# Design review: a minibinder for a Comamonas Knr4/Smi1-like protein

The target was a Knr4/Smi1-like domain-containing protein from Comamonas.

Target sequence: MTNKLHAIFEQLKEQSRAKGCMPLQDSHGVKLPESYLSFMRILGPGSWGGFLHFEAVQYLSTHAELLSTFMDDDLKEMLEPTADVLVFANSDNGDMCGWHLHDLARMPADDCPVIRIAPRSFDEELIAKTTAVFFEKLGQGADLFGVGGLPLRFQSRPVE

Starting binder: MTEEEESMIRKLYTLKEDLEILIGYIDLFIDHPKKVTKEDIRSFKKVALHFLIQLHEFIERFLK

The two are predicted to dock like this:
């Protein structure tokens, strides 16, 4: 993790008084990106800019798992491109961000691109080449979700 | 208005927009069933799935 990312996370920690957590380092049989694990250690579950929400690591689910109650053959075909996306964040507009499990399984986790699943259409978009770039873009106010840059503020929502 | 109240309002707008789209499809299914295409049905299913995810998230964050 770069010094820039650590400074961003520490600024958010000081502003929010977040305590962080001790994340599991694996999910679904694959290792998770170090920049994401560092985010969880420093900040933990919560909301970035009041808009983008991060769940605790033990609750990470794939897109298919989030929809499992309603899966039929037509839906399985329709959702196949994003079915294995492990979702780590979601927005108030319904964006979901995650990593393809097949990417996490075949290459170093820190090299895996971040995928956005679009609201309603479920179209996938590569929004960052790596998780570190994803957090750098957030910290720099990049408009990843079409709502302008997010405020550099965090609200902690620790798990009981 | 707090940041959490603003987030709740945005989520409510997302839910409302999904419901309006679903009602439009339901009206189509009721009023013009022979004009319903496979793409209409797939779009309805996608919006319904999106709505259910967003409703679950809303309940977990704001109504517990």

All structures and outcomes here are model predictions, and none was tested experimentally.

## 1. Glu57Ser

Glu57, on the binder's second helix, sat near the like-charged target Glu55. Against the baseline, the starting design, Glu57Ser was predicted to perform about equally and was not kept. Serine made no steady contact, suggesting that removing the charge was not enough by itself.

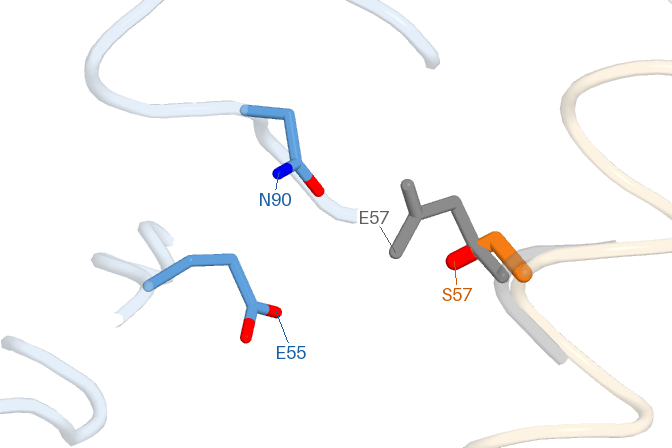
Glu57Ser near target Glu55 and Asn90, with the old side chain gray, the new one orange and target residues blue. In every panel, a dashed line is a polar contact in that particular model; the discussion ignores those that don't recur across predictions.

## 2. Arg10Lys + Arg61Ser

Both arginines formed salt bridges with target Asp92. Arg10, on the first helix, also hydrogen-bonded to the target's Gly50 backbone and packed against its Phe51, while Arg61 hydrogen-bonded to target His53. The predicted call: worse. The candidate had no reliable bound structure. Lysine cannot reproduce arginine's flat, multi-donor group and serine lacks its reach, so either loss may have mattered.

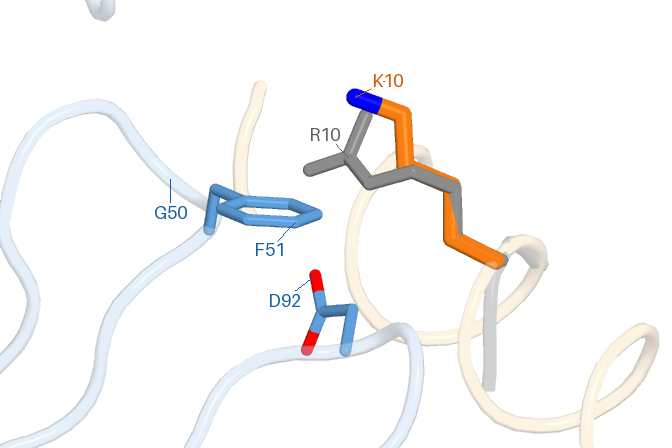
Arg10Lys with target Gly50, Phe51 and Asp92.

## 3. Asp18Gln + Lys46Val

Asp18 on the first helix paired with target Arg120, and Lys46 on the second lay against target Met78 and Ser121. With these mutations, the binder was expected to bind less well. Gln18 only grazed target Pro119 and Arg120, while Val46 kept the old packing and added target Phe122. The lost salt bridge was a plausible cause, though valine's shorter reach could have contributed.

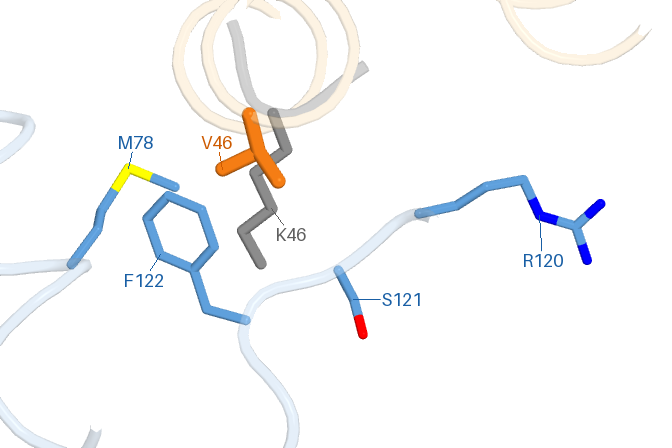
Lys46Val with target Met78, Arg120, Ser121 and Phe122.

## 4. Thr14Val

Thr14, on the first helix, hydrogen-bonded to the backbone of target Asp92. Thr14Val roughly matched the baseline in prediction and was set aside. Valine, similar in shape but without a hydroxyl, packed against target Asn93, so the hydrogen bond appeared replaceable.

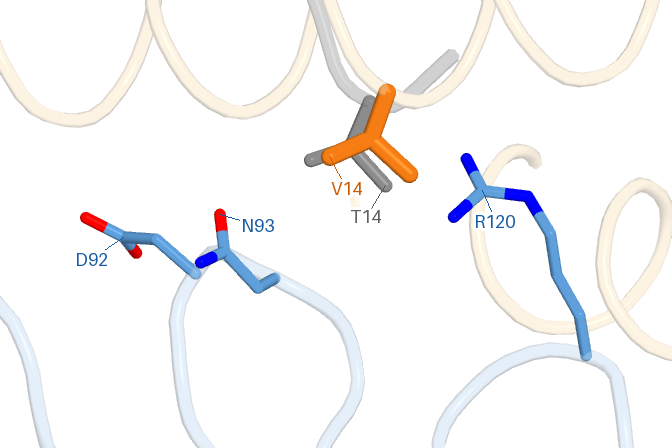
Thr14Val with target Asp92, Asn93 and Arg120.

## 5. Ser7Phe + Glu17Ile

On the first helix, Ser7 hydrogen-bonded to target Asp92 and Glu17 brushed target Arg120. The computed verdict: worse. Phe7 rested against that aspartate without a hydrogen bond, Ile17 stayed marginal, and binder Arg61 lost target His53. Nonpolar side chains probably suited these charged neighbours poorly, although the two effects were not separated.

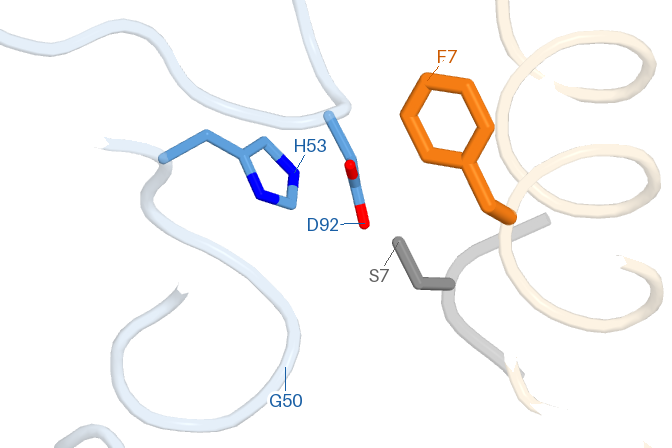
Ser7Phe with target Gly50, His53 and Asp92.

## 6. His32Asn + Ala48Leu

Neither His32, in the binder's loop, nor Ala48, on its second helix, held a steady target contact. Once mutated, the binder was predicted to bind about equally well, and the baseline stood. Both replacements also stayed clear of the target, which likely explained the tie.

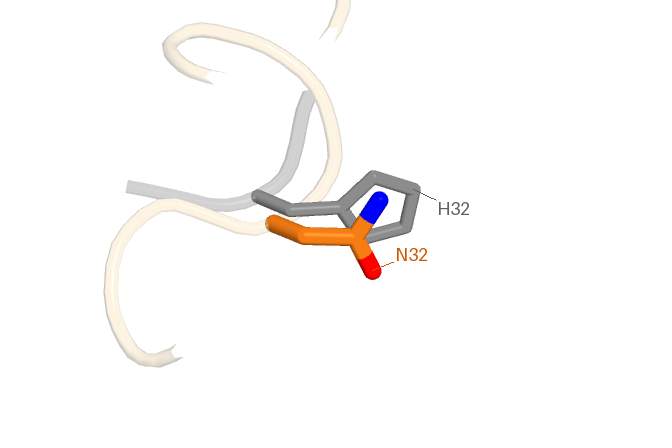
His32Asn, with no target residue close enough to draw.

## 7. Leu52Val

Leu52, on the second helix, packed against target Phe70. Leu52Val was predicted to stand level with the baseline and was not adopted. Valine still reached the ring, so a smaller hydrophobic side chain seemed sufficient.

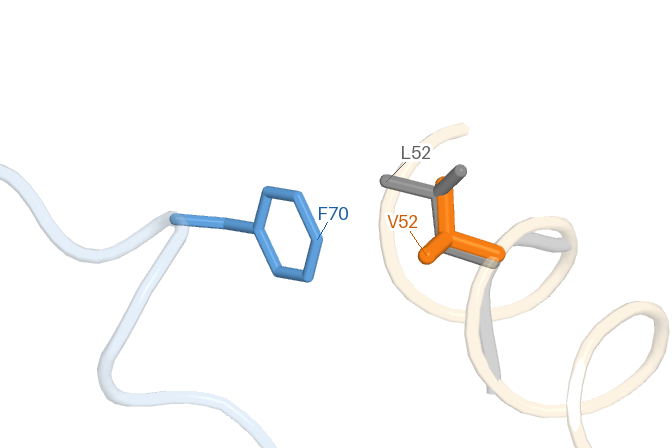
Leu52Val with target Phe70.

## 8. His50Ile + Glu57Leu

His50, midway along the second helix, nestled against target Pro119, Arg120 and Phe122, while Glu57 lay near target Glu55. The predicted call: far worse. No dependable binding pose emerged. Because position 57 had tolerated serine, suspicion fell on exchanging the flat, polar histidine for a branched hydrocarbon, but leucine could not be cleared.

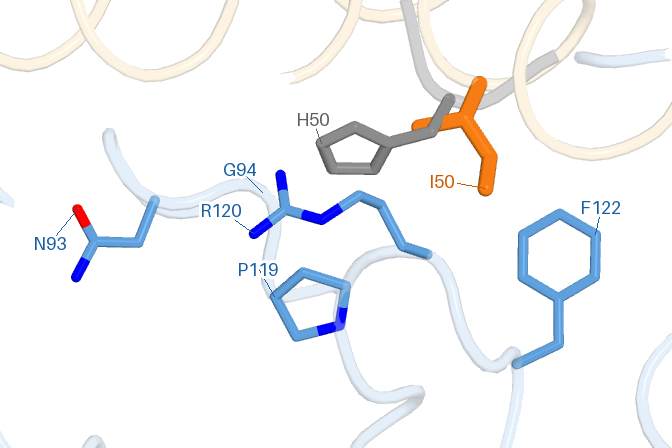
His50Ile with target Asn93, Gly94, Pro119, Arg120 and Phe122.

## 9. Arg10Ala + Gln54Glu

Arg10 engaged target Gly50, Phe51 and Asp92, whereas Gln54, on the second helix, skimmed target Ser91 and Gly94. With both replaced, modelled binding was weaker. Ala10 retained only packing against target Asp92, and Glu54 lightly touched that same acidic residue. Losing a salt bridge and adding negative charge nearby could each have hurt.

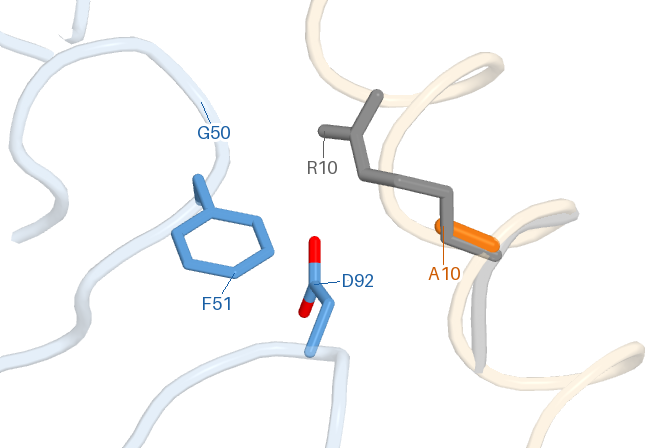
Arg10Ala with target Gly50, Phe51 and Asp92.

## 10. Glu57Gln

The baseline still carried Glu57 close to target Glu55. Glu57Gln was predicted to outperform it and became the new baseline. Gln57 packed against target Asn90; elsewhere, binder Ser7 gained a hydrogen bond to the target's Gly50 backbone and binder Ile53 reached target Met96. Glutamine likely removed the repulsion while keeping the length that serine lacked.

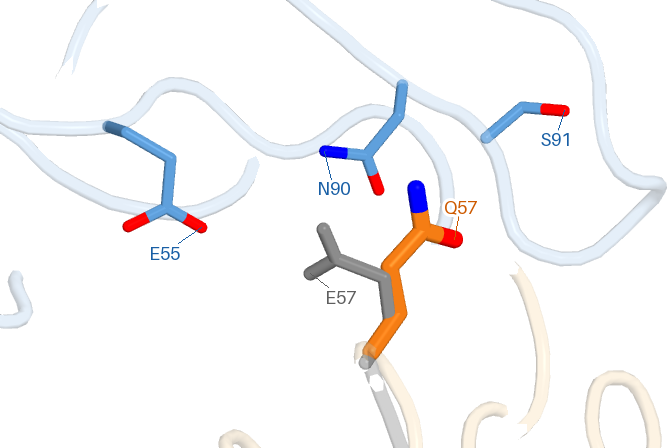
Glu57Gln with target Glu55, Asn90 and Ser91.

## 11. Gln57Glu + Leu63Phe

Gln57 rested on target Asn90, and Leu63, at the binder's tail, had no steady partner. The computed verdict: worse. Glu57 hardly reached the asparagine, Phe63 found no contact, and binder Ile53 lost target Met96. The restored charge was the likelier cause, in line with the previous candidate.

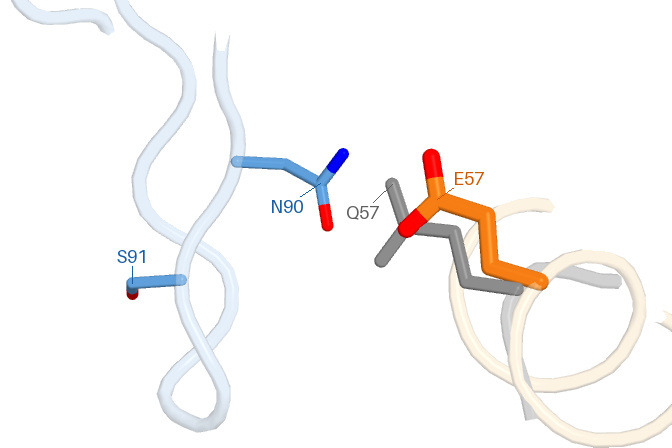
Gln57Glu with target Asn90 and Ser91.

## 12. Asp18Tyr + Tyr25Ser

Asp18 formed a salt bridge with target Arg120, while Tyr25, farther along the first helix, made no lasting contact. With these mutations, the binder was expected to bind better, and both joined the baseline. Tyr18 hydrogen-bonded to the backbone of target Pro119 and packed against that proline and Arg120. Binder Ile21 also reached the arginine, while Ser25 remained uninvolved. The ring may have repaid the lost salt bridge as glutamine had not, though it was never tested alone.

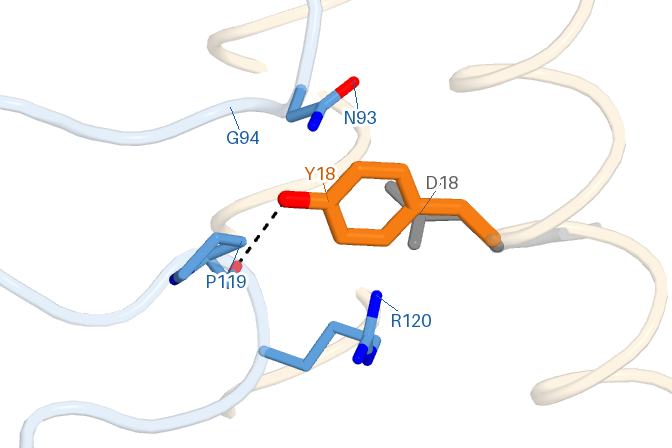
Asp18Tyr with target Asn93, Gly94, Pro119 and Arg120.

## 13. Thr14Arg + Tyr18Asp

Thr14 sat against target Asp92 and Asn93, and Tyr18 against target Pro119 and Arg120. This pair was predicted to underperform the baseline by a wide margin. Arg14 hydrogen-bonded to target Asn93 and Asp18 regained its salt bridge, but binder His50 lost hydrogen bonds to target His63 and the Ala118 backbone, along with packing on Met96. Added bulk at 14, loss of the ring at 18, or both may have unsettled the histidine.

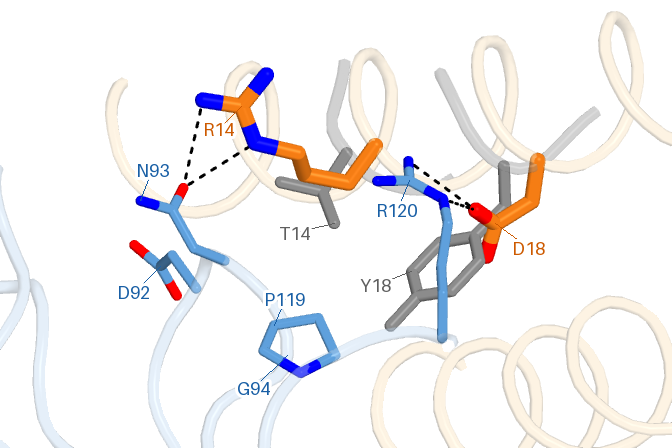
Thr14Arg + Tyr18Asp with target Asp92, Asn93, Gly94, Pro119 and Arg120.

## 14. Thr14Tyr + Leu49Val

Thr14 hydrogen-bonded to the target's Asp92 backbone, and Leu49, on the second helix, packed among target Leu67, Phe70 and Leu75. The predicted call: far worse. The complex could not be modelled with confidence. Tyrosine may have crowded a site that had accepted valine, and shortening Leu49 may have left the hydrophobic patch underfilled.

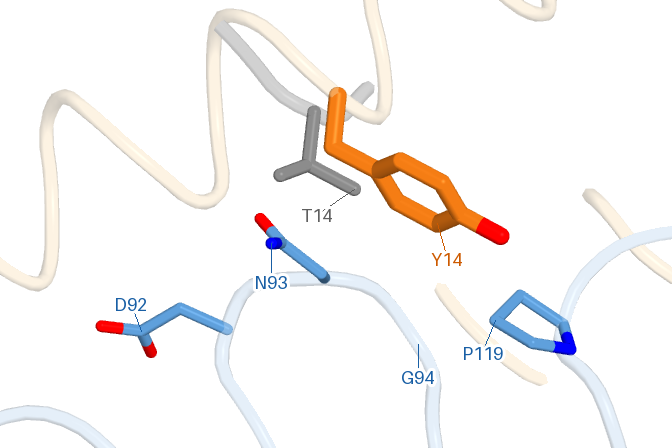
Thr14Tyr with target Asp92, Asn93, Gly94 and Pro119.

## 15. Leu12Ala + Gln54Thr

Leu12, on the first helix, had no steady target contact, and Gln54 leaned on target Gly94. With both mutated, predicted binding improved, and the pair was carried forward. Ala12 stayed off the interface and Thr54 only grazed the glycine, but binder Lys11 gained hydrogen bonds to target Asn90 and the Ser91 backbone. Smaller side chains may have let the helices settle differently; their own contacts did not explain the gain.

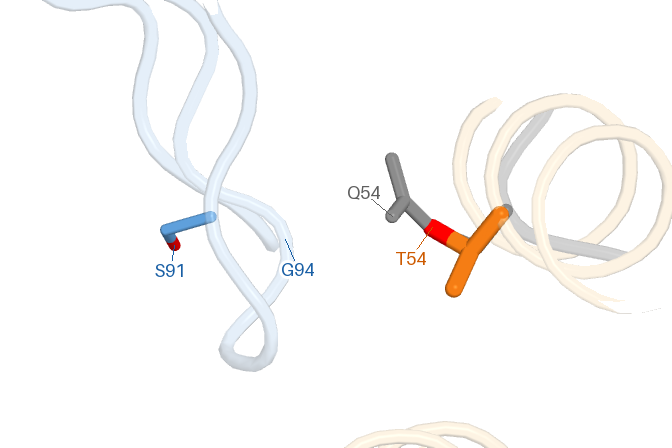
Gln54Thr with target Ser91 and Gly94.

## 16. Ser43Asn + Ile59Lys

Ser43 and Ile59, both on the second helix, lacked steady target contacts. The computed standing of this pair was far below the baseline. Neither new residue engaged the target, so contacts offered no explanation. One possibility was that lysine disrupted hydrophobic packing between the binder's own helices.

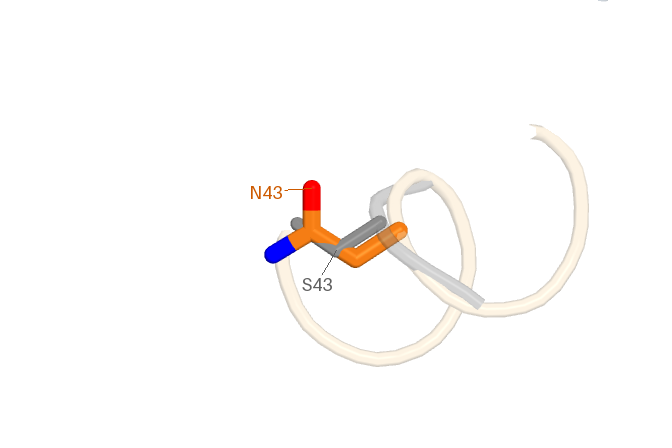
Ser43Asn, with no target residue within drawing range.

## 17. Tyr13Asn + Phe44Tyr

Tyr13 on the first helix and Phe44 on the second had no regular target partners. The predicted call: no real difference, leaving the baseline unchanged. The replacements likewise made no steady contact. Binder Lys45 picked up a salt bridge with target Asp72, without evident benefit.

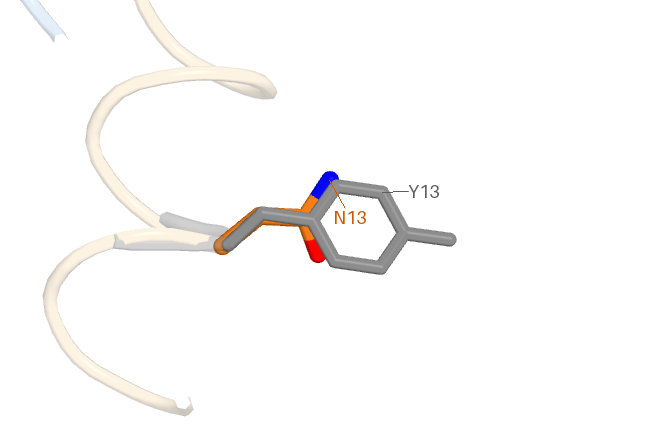
Tyr13Asn, with no target residue near enough to show.

## 18. Lys46Ala

Lys46 packed against target Met78, Ser121 and Phe122. With alanine there, the binder was expected to bind far less well. Ala46 reached only the phenylalanine, binder Val47 lost target Arg120, and binder His50 lost target His63 and Met96. Lysine's long hydrocarbon stem probably filled this space and helped seat the neighbouring residues.

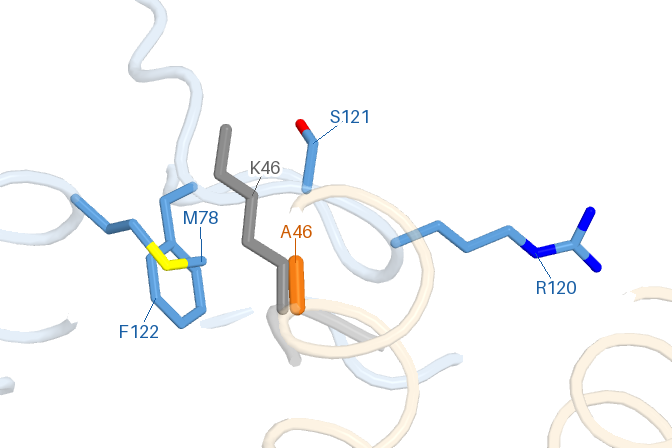
Lys46Ala with target Met78, Arg120, Ser121 and Phe122.

## 19. Ser43Asn + Phe44Tyr

Neither Ser43 nor Phe44 touched the target consistently. The pair was predicted to roughly match the baseline and was not kept. Both new residues remained off the interface. The apparent tolerance of Asn43 pointed to Ile59Lys as the likely problem in candidate 16.

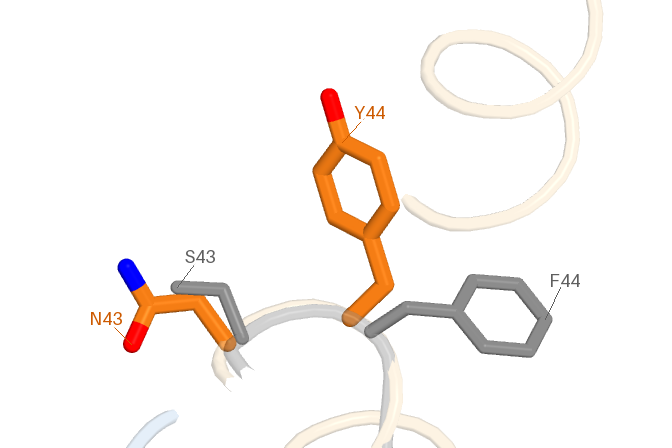
Ser43Asn + Phe44Tyr, with no target residue close enough to appear.

## The final design and what the target wants

Candidate 15 was the best overall, carrying Leu12Ala + Asp18Tyr + Tyr25Ser + Gln54Thr + Glu57Gln. It was predicted to be far better than the start, with a confidently modelled interface.

Final binder: MTEEEESMIRKAYTLKEYLEILIGSIDLFIDHPKKVTKEDIRSFKKVALHFLITLHQFIERFLK

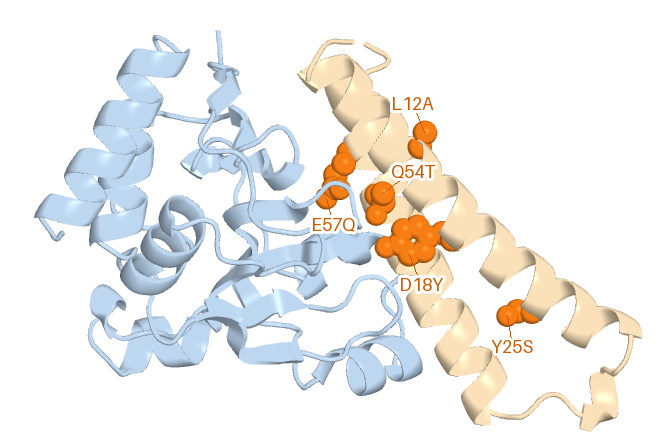
The final complex, with the target pale blue, the binder pale orange and side chains that differ from the start shown as orange spheres.

Around target Asp92, the predictions favored polar and positively charged partners: binder Ser7, Arg10 and Arg61, with Lys11 hydrogen-bonding nearby. Position 14 suited a compact threonine or valine. Near target Glu55 and Asn90, position 57 did best with neutral glutamine.

Along the target's Pro119 to Phe122 loop, they favored Tyr18 and His50, which combined flat rings with backbone hydrogen bonds, and the long Lys46 beside target Met78. Binder Leu49, Leu52 and Ile53 covered the hydrophobic patch around target Leu67 and Phe70, with valine acceptable at 52. Binder Arg42 and Lys45 paired with the acidic rim around target Asp74.

The clearest things to avoid were alanine at binder position 46 and glutamate at 57. Paired mutations also argued, less directly, against bulk at 7 or 14, glutamate at 54, lysine at 59, and replacing Arg10, Leu49, His50 or Arg61.